# Editing a nanobody against a mycobacterial TetR family regulator

A loop tryptophan, surrounded by framework side chains of the starting nanobody (VHH), is the most distinctive residue of this site on a TetR family transcriptional regulator from Mycobacterium. The structures are modeled, and every effect on binding is a prediction drawn from them rather than a measurement.

Target sequence: MSNVLDAISTEHRPVIEQELENRNPALFDELRRTEKPTNEQSDAVIDLLSDALMKTFGPDWVPNDYGLKIERAIDAYLETWPIYR

Starting binder: EVQLVESGGGVVQPGGSLRLSCAASGFTLSSFSNYWYRQAAGIERELIASISRYGYPHYVDSVKGRFTISRDNSENTMYLQMNSLRAEDTGLYYCAAMKSADGSDDPTYYWGQGTLVTVSS

This is the structural model for those sequences.
């Protein structure tokens, strides 16, 4: 079965999985059992990644290299799973 | 030729409101992730809000529920609506735009010059 995370490009999937496991393992388990995310699940993923991104800003006031990976992963998630309202 | 210009700062009493603007020229703002920062005297610059290329906002805990970030793509301008202002919100407010280039290229950062917000009783 192809789950929500399997649809995301292999380049960006690891950082999304890492942040899900660290910050919301219950959501991680849900997304592995689901073929398409709900809007609520996608909102939760984006909020989680955005919070992690904000925490990568250092004394130079820009994201570090990991933060840039998160920023790109947010784009990859939304390209794969657009949120329509 | 690339420019971000903040405006809308001023002096306001606690509990008041201000709306900041960040007008972009020389590039399309919605092609970038956009950010608001602030810096109080004697304190490090603080990231307070972001809005993604797809329009999804995020806030730090200290401003959640009081501040709203938005973007008007037709005016190439981002806004920060600040409500229920407190003395600790006093500071210089900057906008920024960041784009990771397609692929693995170096990111591009554009910064504004800042607009001063003073909250005093």
């Amino acid at each position: 079965m192809s789950n929500v995370l399997d649809a995301i490009s292999t380049e960006h999937r690891p950082v999304i999985e890492q942040e899900l496991e660290n910050r919301n393992p219950a959501l991680f388990d849900e997304l592995r059992r689901t073929e398409k995310p709900t809007n609520e699940q996608s909102d939760a993923v984006i909020d989680l990644l955005s919070d992690a991104l904000m925490k990568t800003f250092g004394p130079d006031w820009v994201p570090n290299d990991y933060g840039l990976k998160i920023e790109r992963a947010i784009d990859a998630y939304l390209e794969t799973w657009p949120i329509y309202r | 030729e690339v420019q971000l210009v903040e405006s809308g700062g001023g002096v306001v009493q606690p509990g008041g409101s201000l709306r900041l603007s960040c007008a972009a020229s020389g590039f399309t703002l919605s092609s970038f992730s956009n950010y608001w920062y602030r810096q109080a005297a004697g304190i490090e610059r603080e990231l307070i809000a972001s809005i993604s290329r797809y329009g999804y906002p995020h806030y730090v805990d200290s401003v959640k529920g009081r501040f709203t970030i938005s973007r008007d793509n037709s005016e190439n301008t981002m806004y920060l609506q600040m409500n229920s202002l407190r003395a600790e919100d006093t500071g210089l407010y900057y906008c920024a735009a960041m784009k990771s280039a397609d692929g693995s290229d170096d990111p591009t950062y554009y910064w504004g010059q800042g607009t001063l917000v003073t909250v005093s009783s």

Numbering is sequential along each chain and follows no antibody scheme. At the start, binder Tyr37, Arg45 and Trp111 meet that tryptophan, Trp61, while binder Tyr35, Tyr37 and Leu47 lie against target Phe57. CDR2 faces helices bearing acidic and nonpolar side chains, and CDR3 runs along the target from Val62 to Arg72. Each round edits the running best, initially the starting binder, and is compared with it.

## Round 1: R53L

Binder Arg53 in CDR2, which forms a salt bridge with target Asp75, becomes leucine. The edit is predicted to impair binding and is dropped. The variant has no reliable pose, but a neutral leucine cannot pair with a carboxylate, which probably accounts for the loss.

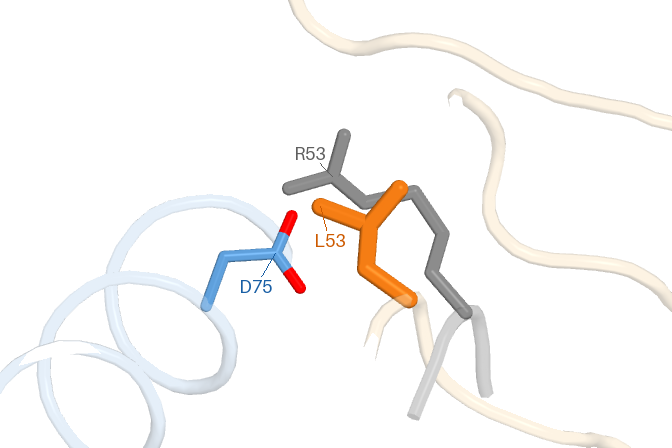
R53L is shown with target Asp75, with the old side chain in gray, the new one in orange and the target in blue. These views use one predicted model apiece and draw its polar contacts as dashes; some don't hold up in repeat predictions, and the text doesn't count them.

## Round 2: S104T

Threonine replaces binder Ser104, a CDR3 residue that only grazes target Arg72. Predicted binding is essentially unchanged, and the starting binder remains the running best. Thr104 is just as peripheral, so its extra methyl group seems to find little to pack against. Elsewhere, binder Tyr56 gains a hydrogen bond to the backbone of target Asp43.

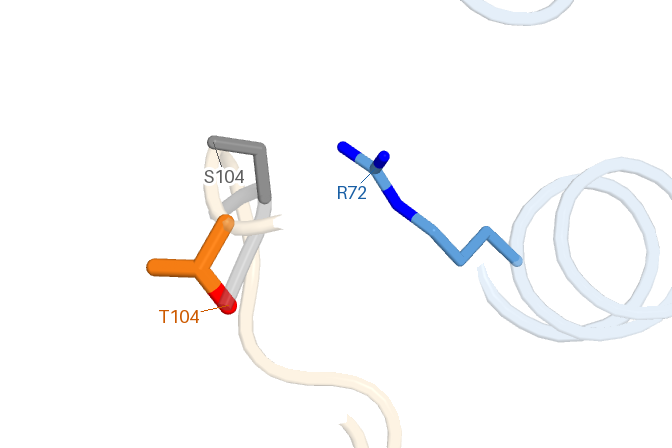
S104T is shown with target Arg72.

## Round 3: Y56F and S100W

Binder Tyr56 in CDR2, resting against target Ile46, Leu78 and Ile83, becomes phenylalanine. Binder Ser100 in CDR3, which hydrogen-bonds to target Glu71 and touches Arg72, becomes tryptophan. Together they are predicted to impair binding, and neither is kept. The new contacts are uncertain. The missing tyrosine hydroxyl, the bulky indole or both could be responsible.

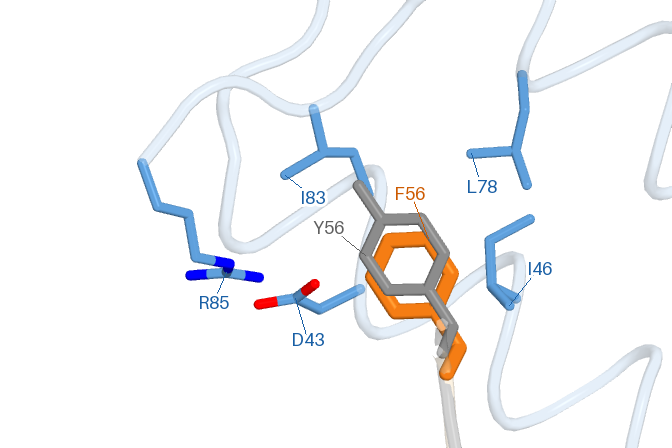
Y56F is shown with target Asp43, Ile46, Leu78, Ile83 and Arg85.

## Round 4: S31D

Binder Ser31 in CDR1, which has no consistent contact with the target, becomes aspartate. Predicted binding stays about the same, and the edit is not adopted. Asp31 also makes no lasting contact, suggesting that its charge is too distant to matter.

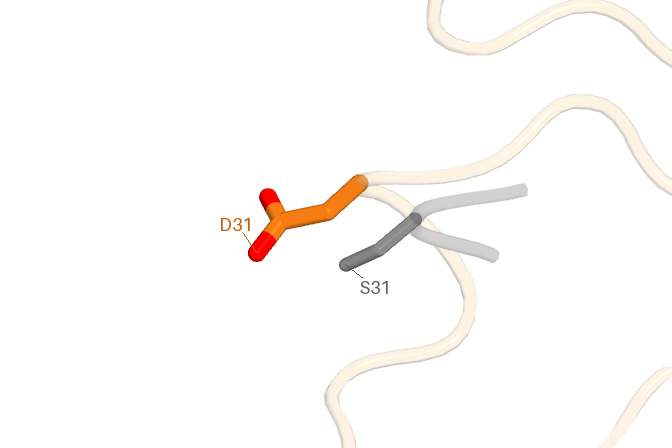
S31D is shown with no target residue close enough to draw.

## Round 5: Y54R and S104T

Binder Tyr54 in CDR2, lying against target Asp75 and Leu78, becomes arginine, while binder Ser104, at the edge of target Arg72, again becomes threonine. Predicted binding is improved, and both edits enter the running best.

Arg54 forms salt bridges with target Asp75 and Glu79, hydrogen-bonds to the Asp75 backbone and preserves the packing on Leu78. Target Glu71 also gains a salt bridge with binder Arg53 and packing from binder Ser33. Thr104 has no stable contact and made little difference alone, so Y54R probably supplies the gain. Arginine suits this patch because its aliphatic stem can cover leucine while its charged tip reaches the acids.

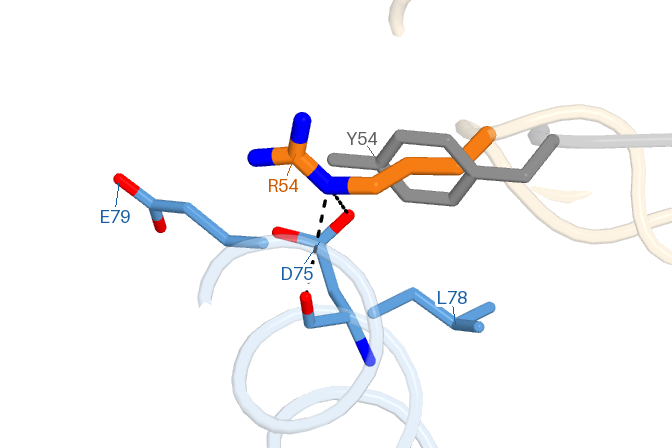
Y54R is shown with target Asp75, Leu78 and Glu79.

## Round 6: Y56S

Binder Tyr56, now hydrogen-bonded to target Asp43 and packed against Ile46 and Ile83, becomes serine. Predicted binding is sharply reduced, so tyrosine stays. No dependable pose emerges. Serine keeps a hydroxyl but is probably too short to cover the isoleucines or reach the aspartate.

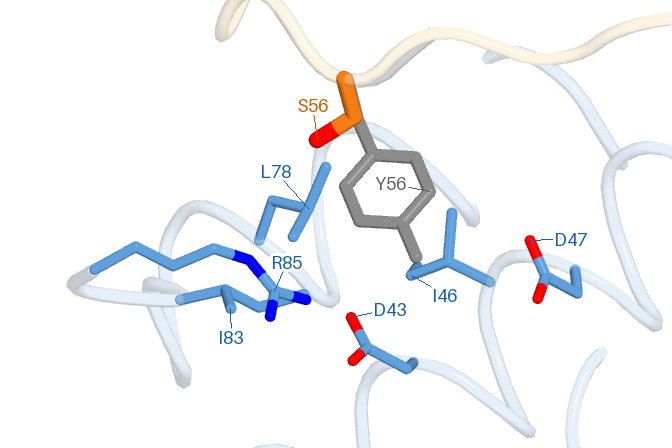
Y56S, laid onto the earlier design's pose, is shown with target Asp43, Ile46, Asp47, Leu78, Ile83 and Arg85.

## Round 7: D102G and G103R

In the binder's CDR3, Asp102, which lacks a stable target contact, becomes glycine, and Gly103, which brushes target Arg72, becomes arginine. The pair is predicted to impair binding severely and is discarded. The variant cannot be placed with confidence. A more positive loop may repel Arg72, or moving the glycine may alter the backbone, and the two edits cannot be separated.

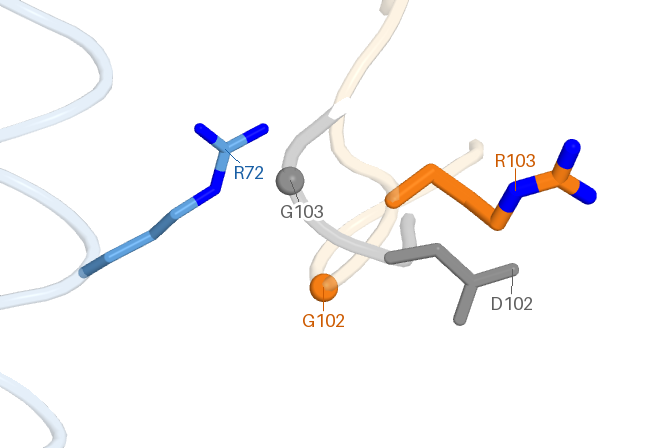
D102G and G103R are shown with target Arg72.

## Round 8: G103D

Binder Gly103, in marginal contact with target Arg72, becomes aspartate. This edit is predicted to improve binding and joins the running best. Asp103 forms a salt bridge with Arg72, although it also approaches the like charge of target Glu11. The attraction appears to outweigh the repulsion at this basic spot on a largely acidic site.

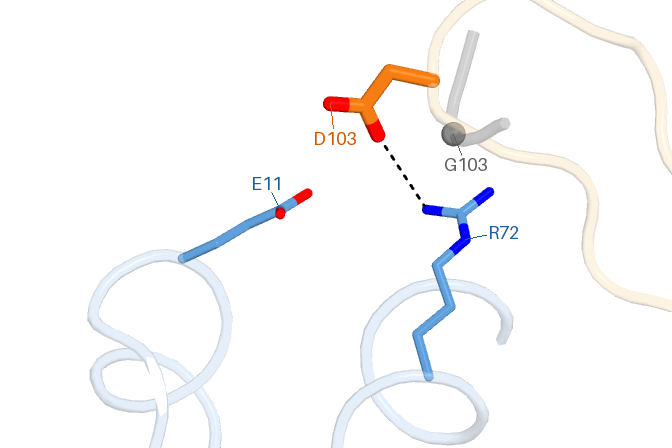
G103D is shown with target Glu11 and Arg72.

## Round 9: Y109N

Asparagine replaces binder Tyr109, a CDR3 residue that now rests on target Val62. Predicted binding is greatly reduced, and the edit is rejected. There is no trustworthy pose to explain the result. The short, polar asparagine may be a poor fit beside valine in this version of the loop.

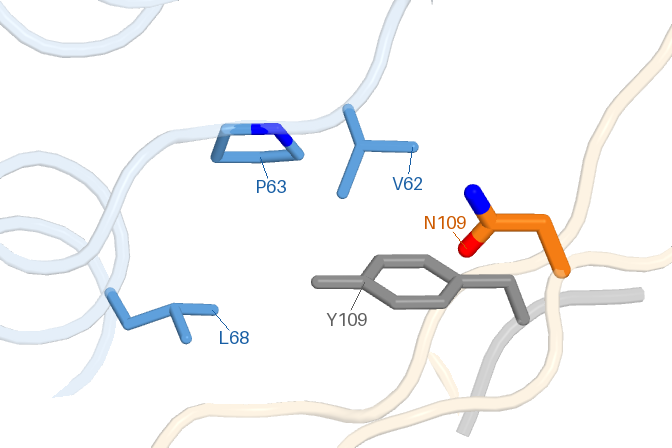
Y109N is shown with target Val62, Pro63 and Leu68.

## Round 10: G55D

Binder Gly55 in CDR2, with no persistent target contact, becomes aspartate. Predicted binding is reduced, and glycine is retained. Asp55 finds no partner either, while binder Ser33 loses its packing on target Glu71 and binder Asp103 loses its salt bridge with target Arg72. The effect may be indirect, through a change in loop shape or added negative charge near an acidic surface.

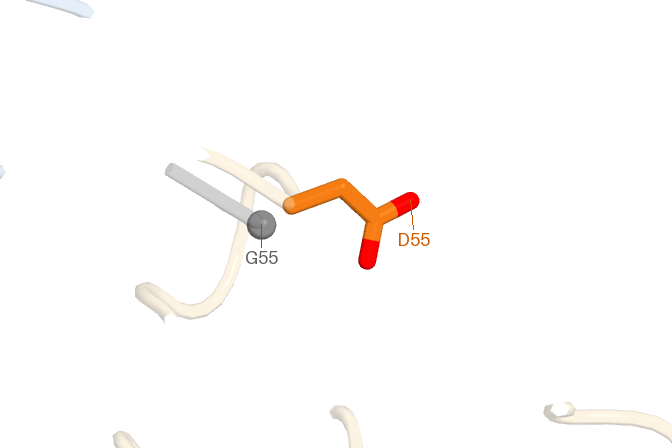
G55D is shown with no target residue near enough to draw.

## Round 11: P107L

Binder Pro107 in CDR3, which sits against target Leu68, becomes leucine. Predicted binding is improved, making this variant the running best. Leu107 packs against target Val62, binder Ser100 now touches Leu68, and binder Asp102 touches target Arg72, although the salt bridge from binder Asp103 disappears. Removing proline's backbone constraint may let the loop resettle while leucine covers nonpolar surface.

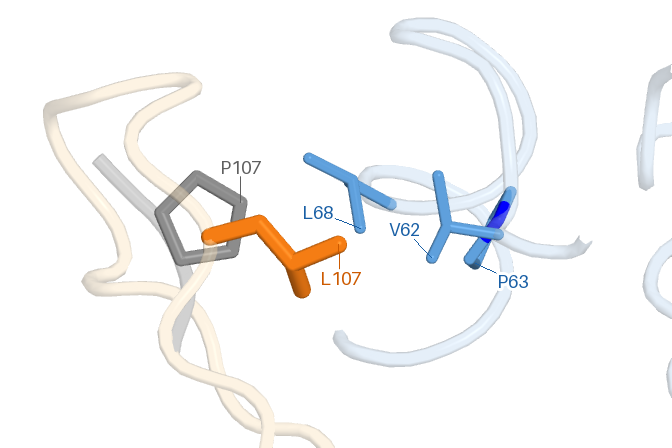
P107L is shown with target Val62, Pro63 and Leu68.

## Round 12: Y35T

Binder Tyr35 in CDR1, packed against target Phe57, becomes threonine. The edit is predicted to impair binding strongly and is not carried forward. Its pose is unresolved, but a small branched side chain is unlikely to replace the broad contact between aromatic rings.

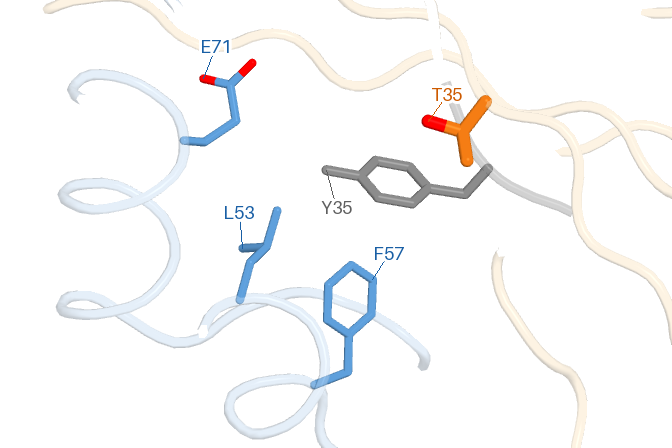
Y35T is shown with target Leu53, Phe57 and Glu71.

## Round 13: S52M

Methionine replaces binder Ser52, a CDR2 residue in faint contact with target Ile74 and Leu78. Predicted binding is greatly reduced, so serine stays. Met52 nevertheless packs against target Leu53 and Ile74, and binder Ser33 gains a hydrogen bond to target Glu71. These contacts do not explain the loss, though the longer side chain may crowd the interface.

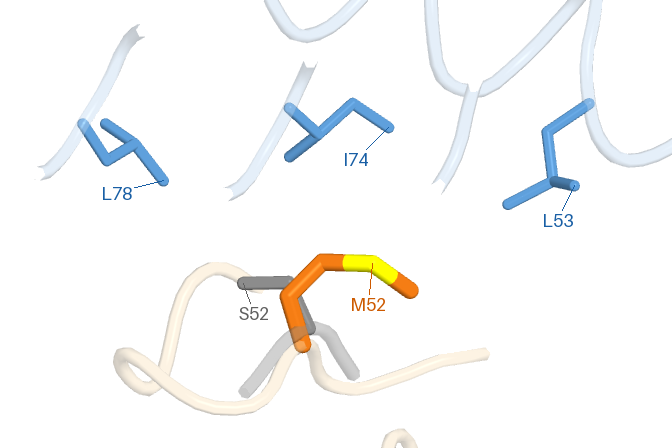
S52M is shown with target Leu53, Ile74 and Leu78.

## Round 14: R54K

Binder Arg54, here forming a salt bridge with target Asp75 and touching Leu78 and Glu79, becomes lysine. The edit is predicted to impair binding severely, and arginine remains. Lys54 keeps the packing but pairs with Glu79 instead of Asp75, and binder Met98 loses contact with target Pro63. Positive charge alone thus seems insufficient. Arginine's broad guanidinium group probably engages Asp75 in a way that neither lysine nor tyrosine can.

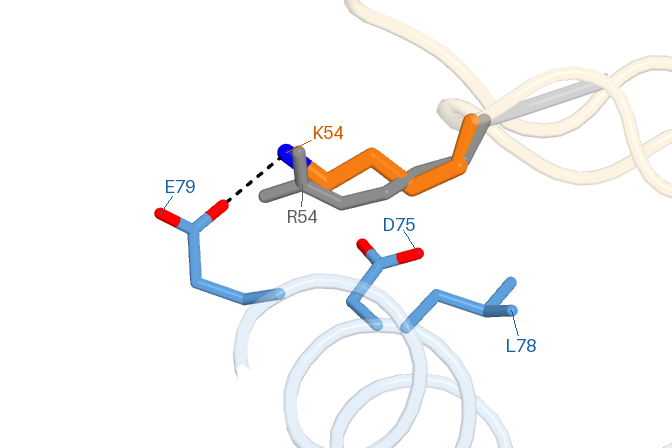
R54K is shown with target Asp75, Leu78 and Glu79.

## Round 15: K99H

Binder Lys99 in CDR3, which has no regular target partner, becomes histidine. Predicted binding is reduced, leaving the running best as it is. His99 also lacks a partner, while hydrogen bonds appear from binder Ser33 to target Glu71 and from the binder's Ser100 backbone to target Arg72. The contacts leave the decline unexplained, although weaker long-range attraction to the acidic target is possible.

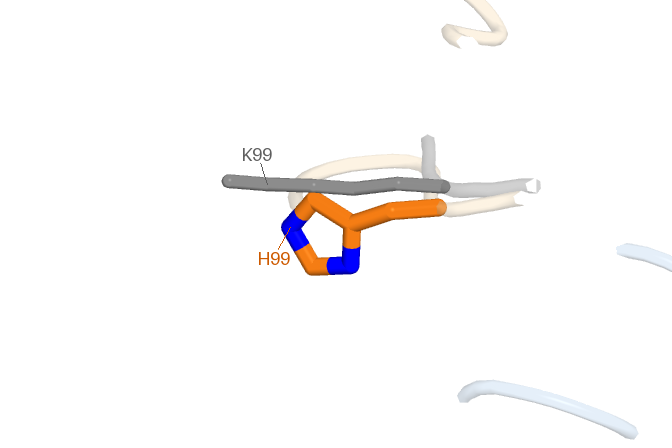
K99H is shown with no target residue within drawing distance.

## Round 16: Y109Q

Binder Tyr109, still resting on target Val62, becomes glutamine. The edit is predicted to improve binding and enters the running best. Gln109 only skims Val62, and binder Met98 loses its contact with target Pro63, so the contacts do not account for the gain.

The contrast with asparagine in round 9 may reflect glutamine's extra length. The background also differs, since binder Leu107 now covers Val62 and may make the aromatic ring dispensable.

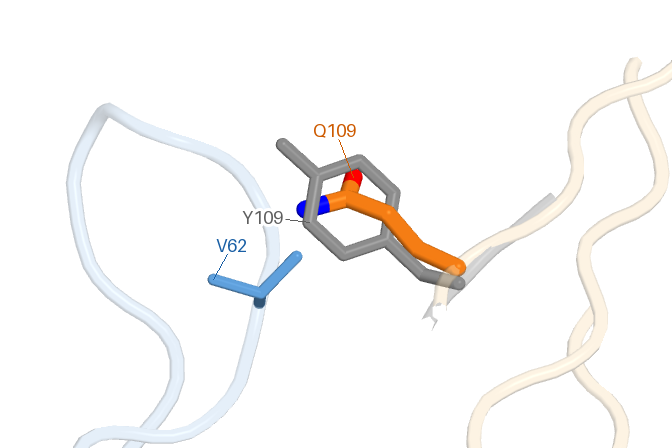
Y109Q is shown with target Val62.

## Round 17: S100W

Binder Ser100, now touching target Leu68 and hydrogen-bonded to Arg72, becomes tryptophan, this time alone. Predicted binding is sharply reduced, and serine is kept.

Trp100 lies against target Pro63, Leu68 and Glu71 but lacks the bond to Arg72. Binder Asp105 gains contact with Leu68, and binder Ser33 trades packing on Glu71 for a hydrogen bond. Target Asp75 loses packing from binder Arg53 and its backbone hydrogen bond with binder Arg54. The indole may therefore gain local contact at the cost of shifting CDR2. It could also have contributed in round 3, although the effect of Y56F remains unknown.

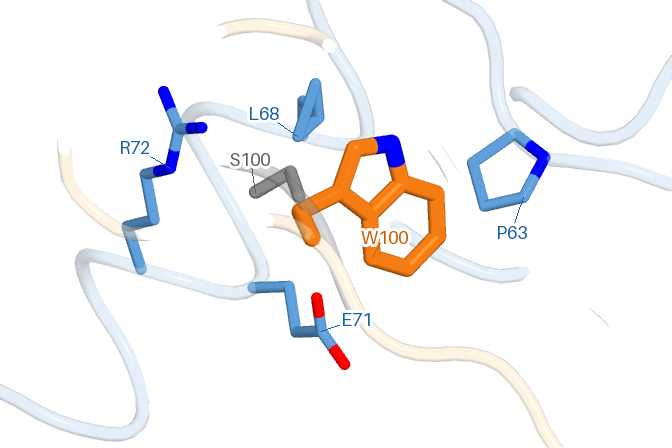
S100W is shown with target Pro63, Leu68, Glu71 and Arg72.

## Y54R, G103D, S104T, P107L and Y109Q combined

The overall best design comes from round 16 and carries these five edits. Its predicted binding is greatly improved over the start, and its interface is modeled with confidence.

Final binder: EVQLVESGGGVVQPGGSLRLSCAASGFTLSSFSNYWYRQAAGIERELIASISRRGYPHYVDSVKGRFTISRDNSENTMYLQMNSLRAEDTGLYYCAAMKSADDTDDLTQYWGQGTLVTVSS

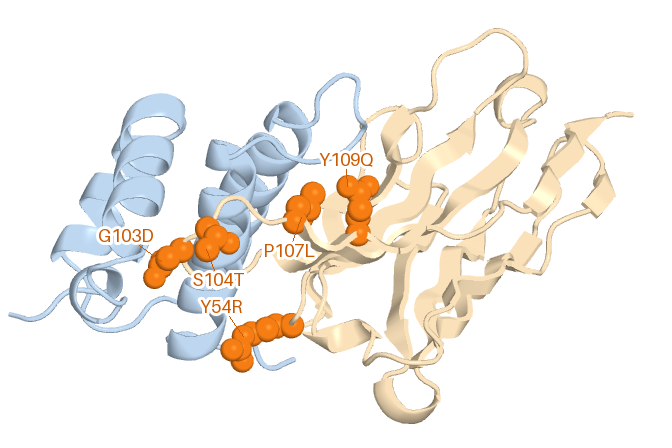
The final complex is shown with the target in pale blue, the binder in pale orange and the side chains that differ from the start as orange spheres.

The predictions favor a binder that combines nonpolar packing with well-placed arginines. Binder Tyr35 and Met98 cover target Phe57, with an aromatic ring preferred to threonine at position 35. Binder Tyr37, Arg45 and Trp111 hold target Trp61, and binder Leu47 and His58 meet target Met54, although these five residues and Met98 are untested. In CDR2, arginines are favored at positions 53 and 54, opposite target Glu71, Asp75 and Glu79. Tyrosine suits position 56, where it covers target Ile46 and Ile83 and hydrogen-bonds to Asp43 and Asp47.

In the binder's CDR3, the predictions favor a small polar residue at 100, leucine at 107 against target Val62 and Leu68, and glutamine at 109 alongside that leucine. Aspartate at 103 is favored when introduced, though its salt bridge does not persist, while positions 31 and 104 appear tolerant. The predictions disfavor bulk at 52 and 100, small side chains at 35 and 56, leucine at 53, lysine at 54, aspartate at 55, histidine at 99, asparagine at 109, and D102G paired with G103R.